Q: A tryptophan sits in a loop of the site on this target, a cyclophilin-like domain-containing protein from Alphaproteobacteria. The binder is a nanobody, and both chains are numbered sequentially.

Target: MAQEQIRISSDWGEVTATLADNKAAHALLEMLPLTIDMRDHLRQEKTGHLPSDLPELTRQRDFSTGTLGLWNSNHVVIYYSSGSVPAPGIIILGQITGDVSVFDQPGNVTVELTRLD

Starting nanobody: QVQLVESGGGLVQAGGSLRLSCGASGTTVSNYNMGWYRQASGKQRELVASINKGGRLLYADSVKGRFTISRDNAKNTVYLQMNSLKPEDTAVYYCKAFRILRGIAERYWGQGTQVTVSS

Modelled complex:
């Protein structure tokens, strides 16, 4: 089982995400564990600042519910809705496989990202 | 020192029920996101149900309608009522307490309790 998974834990609840097989997602994995203060943006996403930049790769503008994305080089994003972002887009880091609706509420939340056991 | 202790596991026939208990010491369960997780042999530990500090309940799709998480603050205990048990519910069940306190993640796991559902 070579799929890398992480937990995203908060006072609101916990979800699991399956990481994409790309160099940015691998670099994120190497930074864990992390605690990130996340804020709500546009009532579609939670966004938080990483301690360092992740490597550049192909970006896309479309996102879906449960997308784990990277805005700029150092903002991790949890999308709890579907939509599109402005150019140059986001790097796809992974997909949340739990109930992402725990993040569909206003306000800030601190999350901890950890490897799955 | 915080400890979580699960109890109530055992062998049960399919269609049966069990109630798991997670007693906490050294802390107060109402200050945490409390969850039940399970790990079947050869698989990763997965979330089954949780109740957060504000009382919001979450359930894995595979257990919705059959399992109920609850919290008794006076007894400092979290429960998992498991009804209509199926063989695929066979696993070690773990209690977890999680919170962010002043920017620091606190997490505690219990030792686990075995649930075996025979067909």
């Amino acid at each position: 089982m070579a799929q890398e998974q992480i937990r995203i834990s908060s006072d609101w609840g916990e979800v699991t995400a399956t990481l994409a097989d790309n160099k940015a997602a691998h670099a994120l994995l190497e930074m864990l564990p992390l605690t990130i203060d996340m804020r709500d943006h546009l009532r579609q996403e939670k966004t938080g600042h990483l301690p360092s930049d992740l490597p550049e790769l192909t970006r896309q503008r479309d996102f879906s519910t449960g997308t784990l994305g990277l805005w700029n080089s150092n903002h991790v994003v949890i999308y709890y809705s579907s939509g599109s972002v402005p150019a140059p887009g986001i790097i796809i880091l992974g997909q949340i496989t739990g109930d992402v609706s725990v993040f569909d509420q206003p306000g800030n939340v601190t999350v901890e990202l950890t490897r799955l056991d | 020192q915080v400890q979580l202790v699960e109890s109530g596991g055992g062998l049960v026939q399919a269609g049966g029920s069990l109630r798991l208990s997670c007693g906490a010491s050294g802390t107060t369960v109402s200050n945490y996101n409390m969850g039940w997780y399970r790990q079947a042999s050869g698989k990763q530990r997965e979330l089954v149900a949780s109740i957060n500090k504000g009382g919001r309940l979450l359930y894995a799709d595979s257990v919705k309608g059959r399992f109920t998480i609850s919290r008794d603050n006076a007894k400092n205990t979290v429960y998992l009522q498991m009804n209509s048990l199926k063989p695929e519910d066979t696993a070690v069940y773990y209690c977890k307490a999680f919170r962010i306190l002043r920017g620091i993640a606190e997490r505690y796991w219990g030792q686990g309790t075995q649930v075996t559902v025979s067909s």

What surrounds that tryptophan?

A: Target W12 lies between strands carrying S9, S10 and E14, with D99, V102 and E112 also in the site. All structures and binding effects here are computed, not measured.

Q: What happens to binding when the nanobody carries R to K at position 56, F to T at 98 and R to P at 107?

A: It probably deteriorates sharply, and no reliable pose emerges. In CDR2, R56 hydrogen-bonds to target S101. In CDR3, F98 rests on target S9, S10 and E112, and R107 forms a salt bridge with E112. Proline cannot supply that charge, but no mutation is isolated.

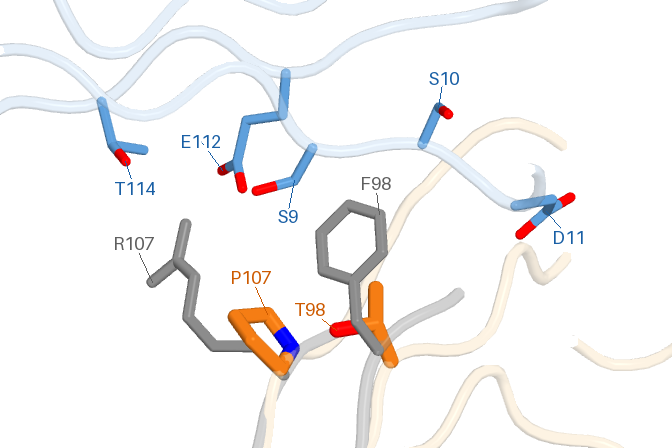
F to T at 98 and R to P at 107, overlaid on the earlier pose near target S9, S10 and E112, with old side chains gray, new ones orange and the target blue. Throughout, dashed lines are the polar contacts of just the one model drawn; some don't hold up in repeat predictions, and the text doesn't count them.

Q: Is binding gained or reduced with T to S at position 28?

A: Neither; predicted binding is about unchanged. This CDR1 position makes no lasting target contact with either residue.

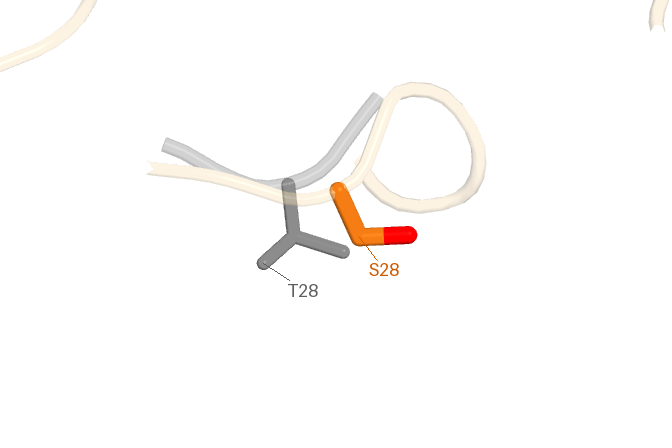
T to S at 28, with no target residue close enough to draw.

Q: Is A to P at position 105 harmful or helpful?

A: Helpful, the predictions suggest. In CDR3, alanine touches target E112, while proline also reaches T35 and may stiffen the loop. Binder K96 no longer sits near the like-charged target R7, though F98 loses its E112 contact. This mutant becomes the working design.

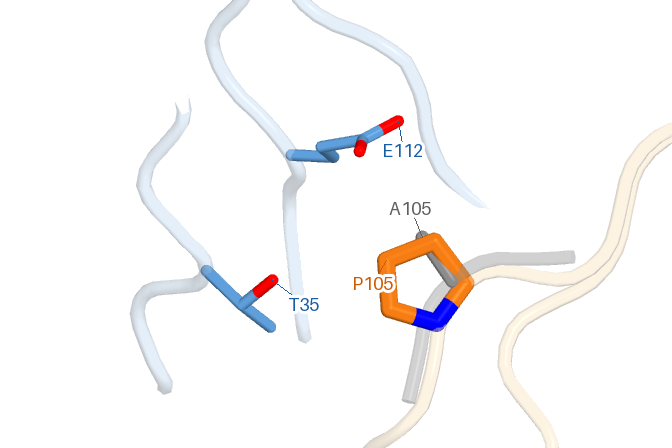
A to P at 105, beside target T35 and E112.

Q: Suppose I introduce L to I at position 58, F to R at 98 and I to V at 100?

A: Predicted binding decreases steeply, with no dependable pose. Binder L58, in CDR2, lies against target D99 and V102, and I100, in CDR3, against T110. Reshaping both while replacing the ring at 98 with a charge may spoil the fit.

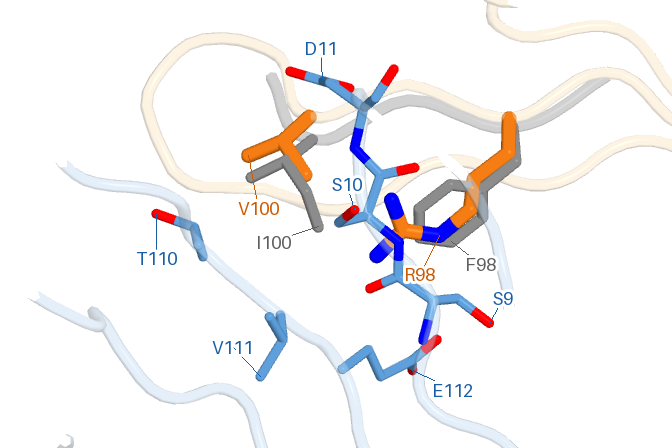
F to R at 98 and I to V at 100, overlaid on the earlier pose near target S9, S10 and T110.

Q: Is L to V at position 58, with R to N at 99 and G to Y at 103, a gain or a loss?

A: Seemingly a large loss, as the model cannot place the mutant convincingly. In CDR3, R99 and G103 only graze target D11 and T35, respectively. Valine's shorter reach or tyrosine's bulk could be responsible.

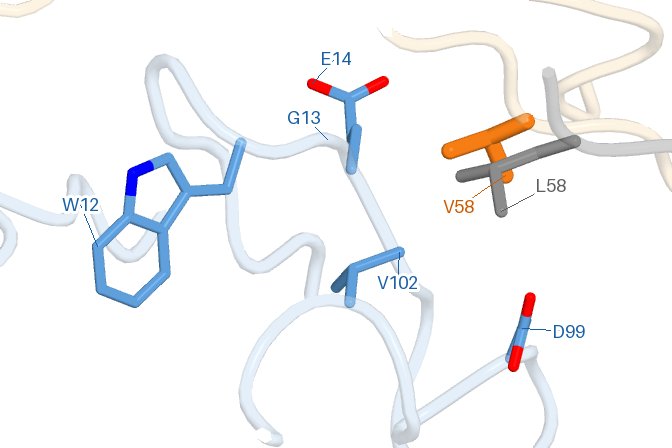
L to V at 58, near target D99 and V102.

Q: What's the outcome of N to A at position 33, N to M at 52 and R to I at 56?

A: A large predicted reduction, without a trustworthy pose. N33 in CDR1 and N52 in CDR2 hydrogen-bond to the backbone of target S10 and W12, respectively, and R56 to S101. None of the replacement side chains can make those bonds.

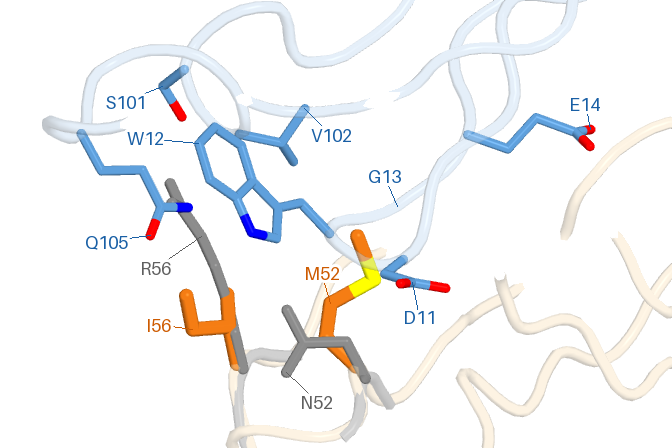
N to M at 52 and R to I at 56, overlaid on the earlier pose near target W12, S101 and V102.

Q: What happens with N to L at position 33, L to Y at 58 and F to R at 98?

A: Binding probably deteriorates badly, and the pose is uncertain. The side-chain bond to target S10 goes, a larger ring must fit near V102, and a charge replaces the ring over S9. Their effects cannot be separated.

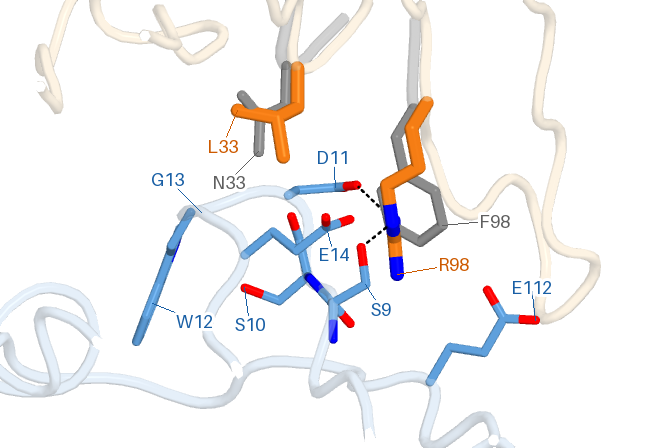
N to L at 33 and F to R at 98, near target S9, S10 and G13.

Q: Is binding gained or reduced with L to N at position 58 alone?

A: Reduced, by prediction. Leucine nestles against target D99 and V102, whereas asparagine only brushes E14 and D99. The lost nonpolar contact apparently goes uncompensated here.

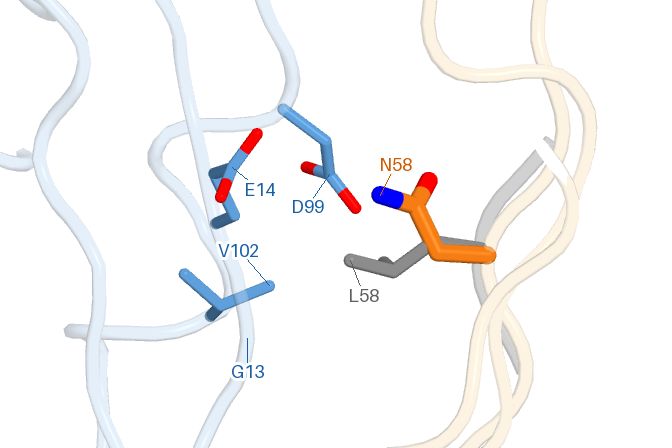
L to N at 58, near target E14, D99 and V102.

Q: Is L to P at position 58, with R to S at 99 and R to M at 107, harmful or helpful?

A: Very harmful in the model, which finds no convincing pose. Methionine cannot keep the salt bridge to target E112, and proline may distort the backbone facing V102. Binder R99 has little contact to lose.

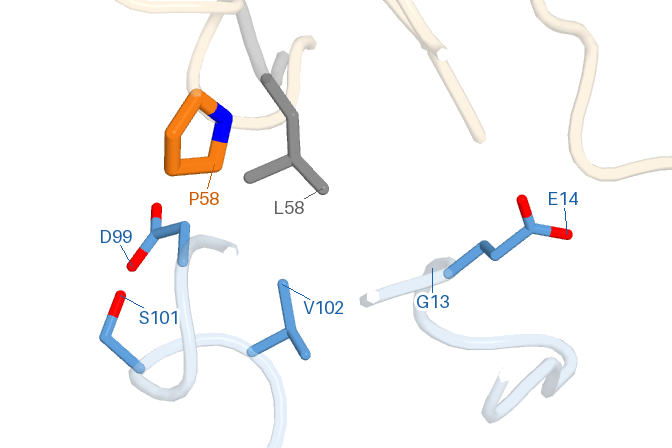
L to P at 58, overlaid on the earlier pose near target D99 and V102.

Q: Say I introduce R to L at position 56. What happens?

A: Predicted binding decreases. Arginine hydrogen-bonds to both the side chain and backbone of target S101 and lies against V102. Leucine merely skims target W12 and Q105, suggesting that this spot needs length and a polar tip.

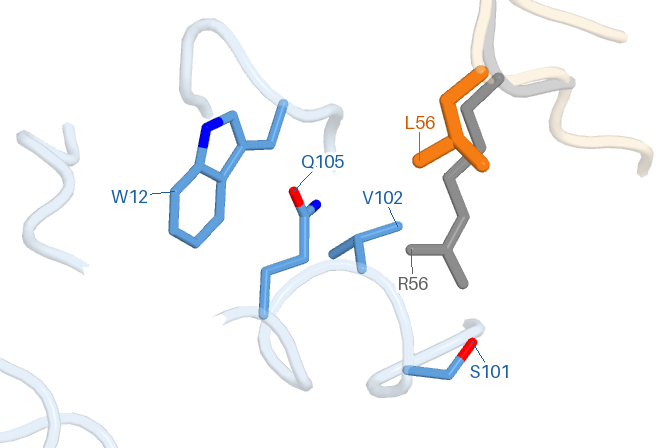
R to L at 56, near target W12, S101, V102 and Q105.

Q: Is N to L at position 33, with L to N at 58 and P to A at 105, a gain or a loss?

A: Seemingly a gain, and this becomes the working design. Binder L33 trades the bond to target S10 for packing on G13, where the lack of a side chain leaves room. N58 now hydrogen-bonds to target D99. A105 gives up target T35 but keeps E112, which F98 touches again. Since N58 alone is predicted to hurt, and proline earlier beats alanine, context seems to matter; no single mutation earns the credit.

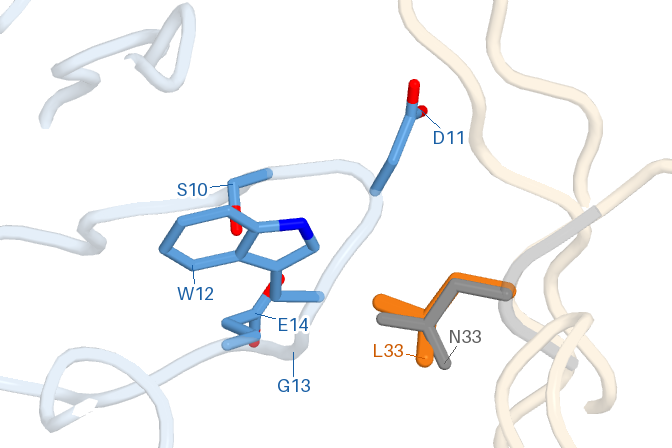
N to L at 33, near target S10 and G13.

Q: What's the outcome of F to L at position 98?

A: A large predicted reduction. Phenylalanine spans target S9, S10 and E112; leucine keeps only S9. In the framework, Y37 stops packing on target E14, Q44 leaves L116, and R45 loses its backbone bond to R7. Binder K96 nears target R7 again, and R107 gains a bond to S9. The broad ring seems to seat the whole nanobody.

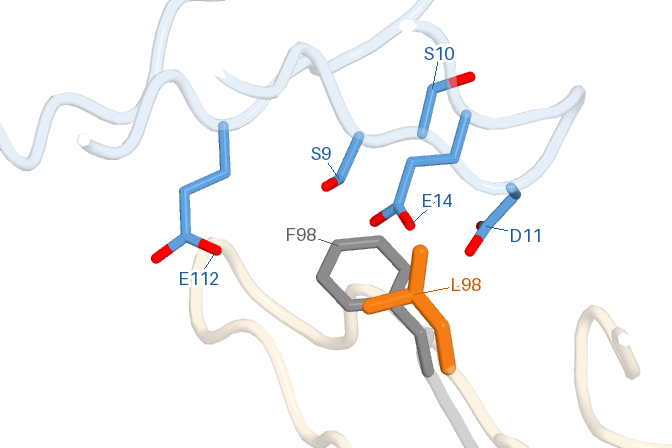
F to L at 98, near target S9, S10 and E112.

Q: What happens with N to I at position 52, I to L at 100 and R to T at 107?

A: Binding probably deteriorates greatly, with no settled pose. The side chains that bond to target W12's backbone and pair with E112 both go, and the one against T110 changes shape. Any of these could contribute.

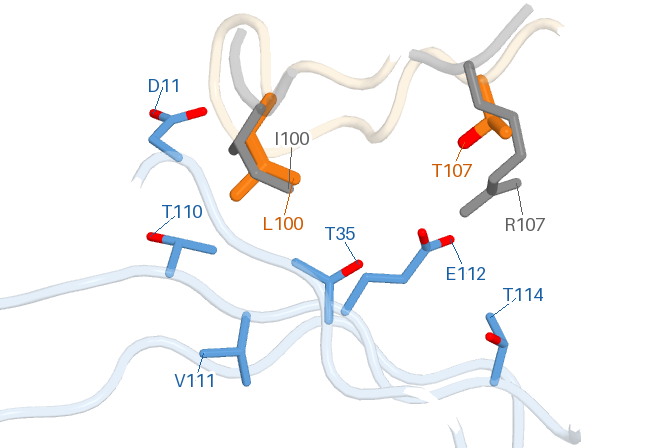
I to L at 100 and R to T at 107, near target T110 and E112.

Q: Is binding gained or reduced with N to G at position 52, N to D at 58 and F to K at 98?

A: Much reduced, by prediction, and the placement is unreliable. Glycine has no side chain to bond with target W12, aspartate may repel target D99, and lysine lacks the flat ring that covers S9 and S10.

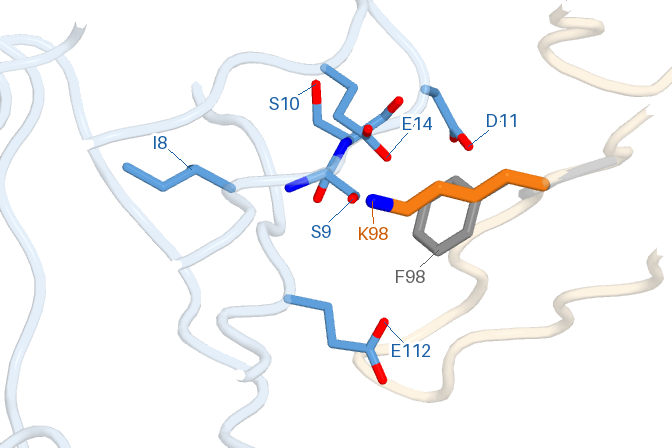
F to K at 98, overlaid on the earlier pose near target S9, S10 and E112.

Q: Is L to F at position 33, with K to R at 96 and F to V at 98, harmful or helpful?

A: Apparently very harmful; no credible pose is predicted. Arginine keeps the charge that CDR3's K96 offers target E14, but changes its geometry. Phenylalanine may crowd target G13, and valine probably covers too little around S9.

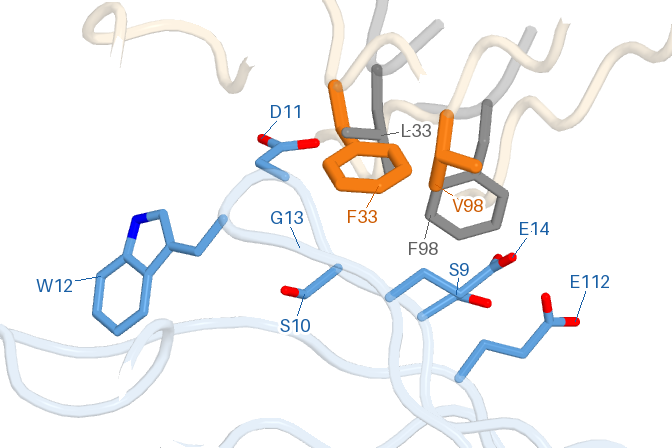
L to F at 33 and F to V at 98, near target S9, S10 and G13.

Q: And if I introduce L to A at position 33?

A: Predicted binding decreases sharply, and the pose becomes doubtful. Alanine is probably too short to cover target G13 as leucine does, and cannot hydrogen-bond through its side chain like the original asparagine.

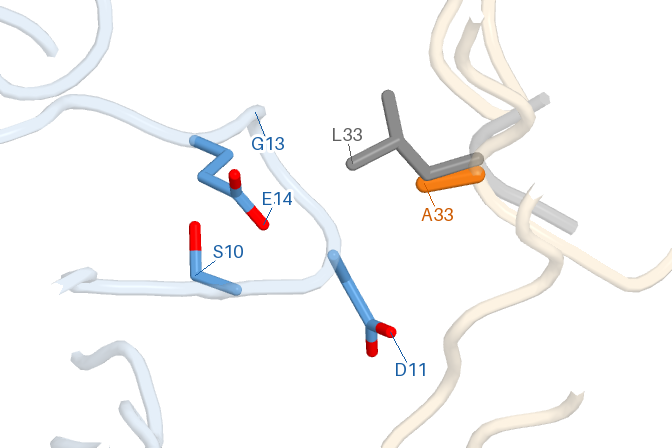
L to A at 33, near target S10 and G13.

Q: Is L to V at position 101 a gain or a loss?

A: Seemingly neither; a predicted wash. Neither side chain at this CDR3 position holds a steady target contact, so the working design stands.

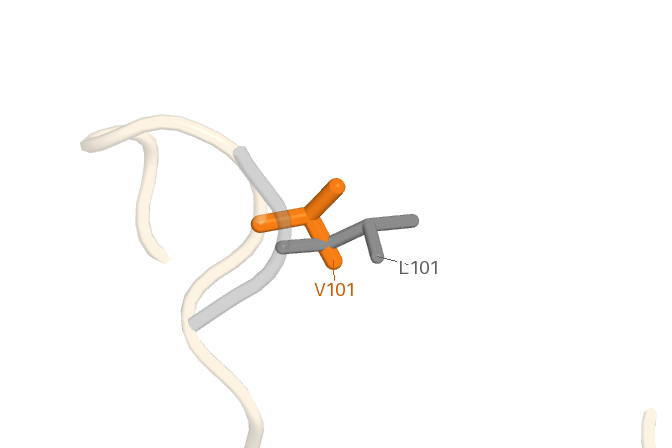
L to V at 101, with no target residue close enough to draw.

Q: Which design comes out best?

A: The one differing from the start by N to L at position 33 and L to N at 58. It is predicted to bind far better, with a confidently modelled interface.

Final nanobody: QVQLVESGGGLVQAGGSLRLSCGASGTTVSNYLMGWYRQASGKQRELVASINKGGRLNYADSVKGRFTISRDNAKNTVYLQMNSLKPEDTAVYYCKAFRILRGIAERYWGQGTQVTVSS

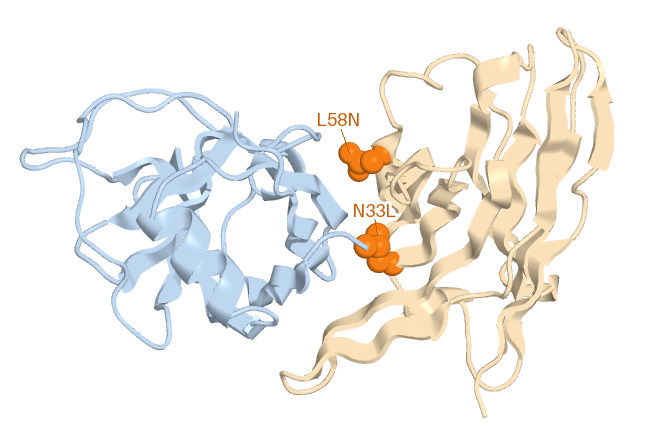
The final complex, with the target pale blue, the binder pale orange and the changed side chains as orange spheres.

Q: What does this target want from a binder?

A: The predictions favor an aromatic ring at binder position 98 over target S9, S10 and E112, and leucine at 33 against G13. They favor arginine at 56, which in the best design bonds to target S101 and forms a salt bridge with D99. Asparagine at 58 also bonds to D99, but helps only as part of a combination, if at all.

Binder K96 and R107 pair with target E14 and E112, while N52 and I100's backbone bond to the loop at W12 and D11. These roles rest on modelled contacts, since those positions change only in groups. Binder positions 28 and 101 tolerate conservative swaps. The predictions argue against losing the ring at 98, shrinking 33 to alanine, making 56 nonpolar, or stripping several polar contacts at once.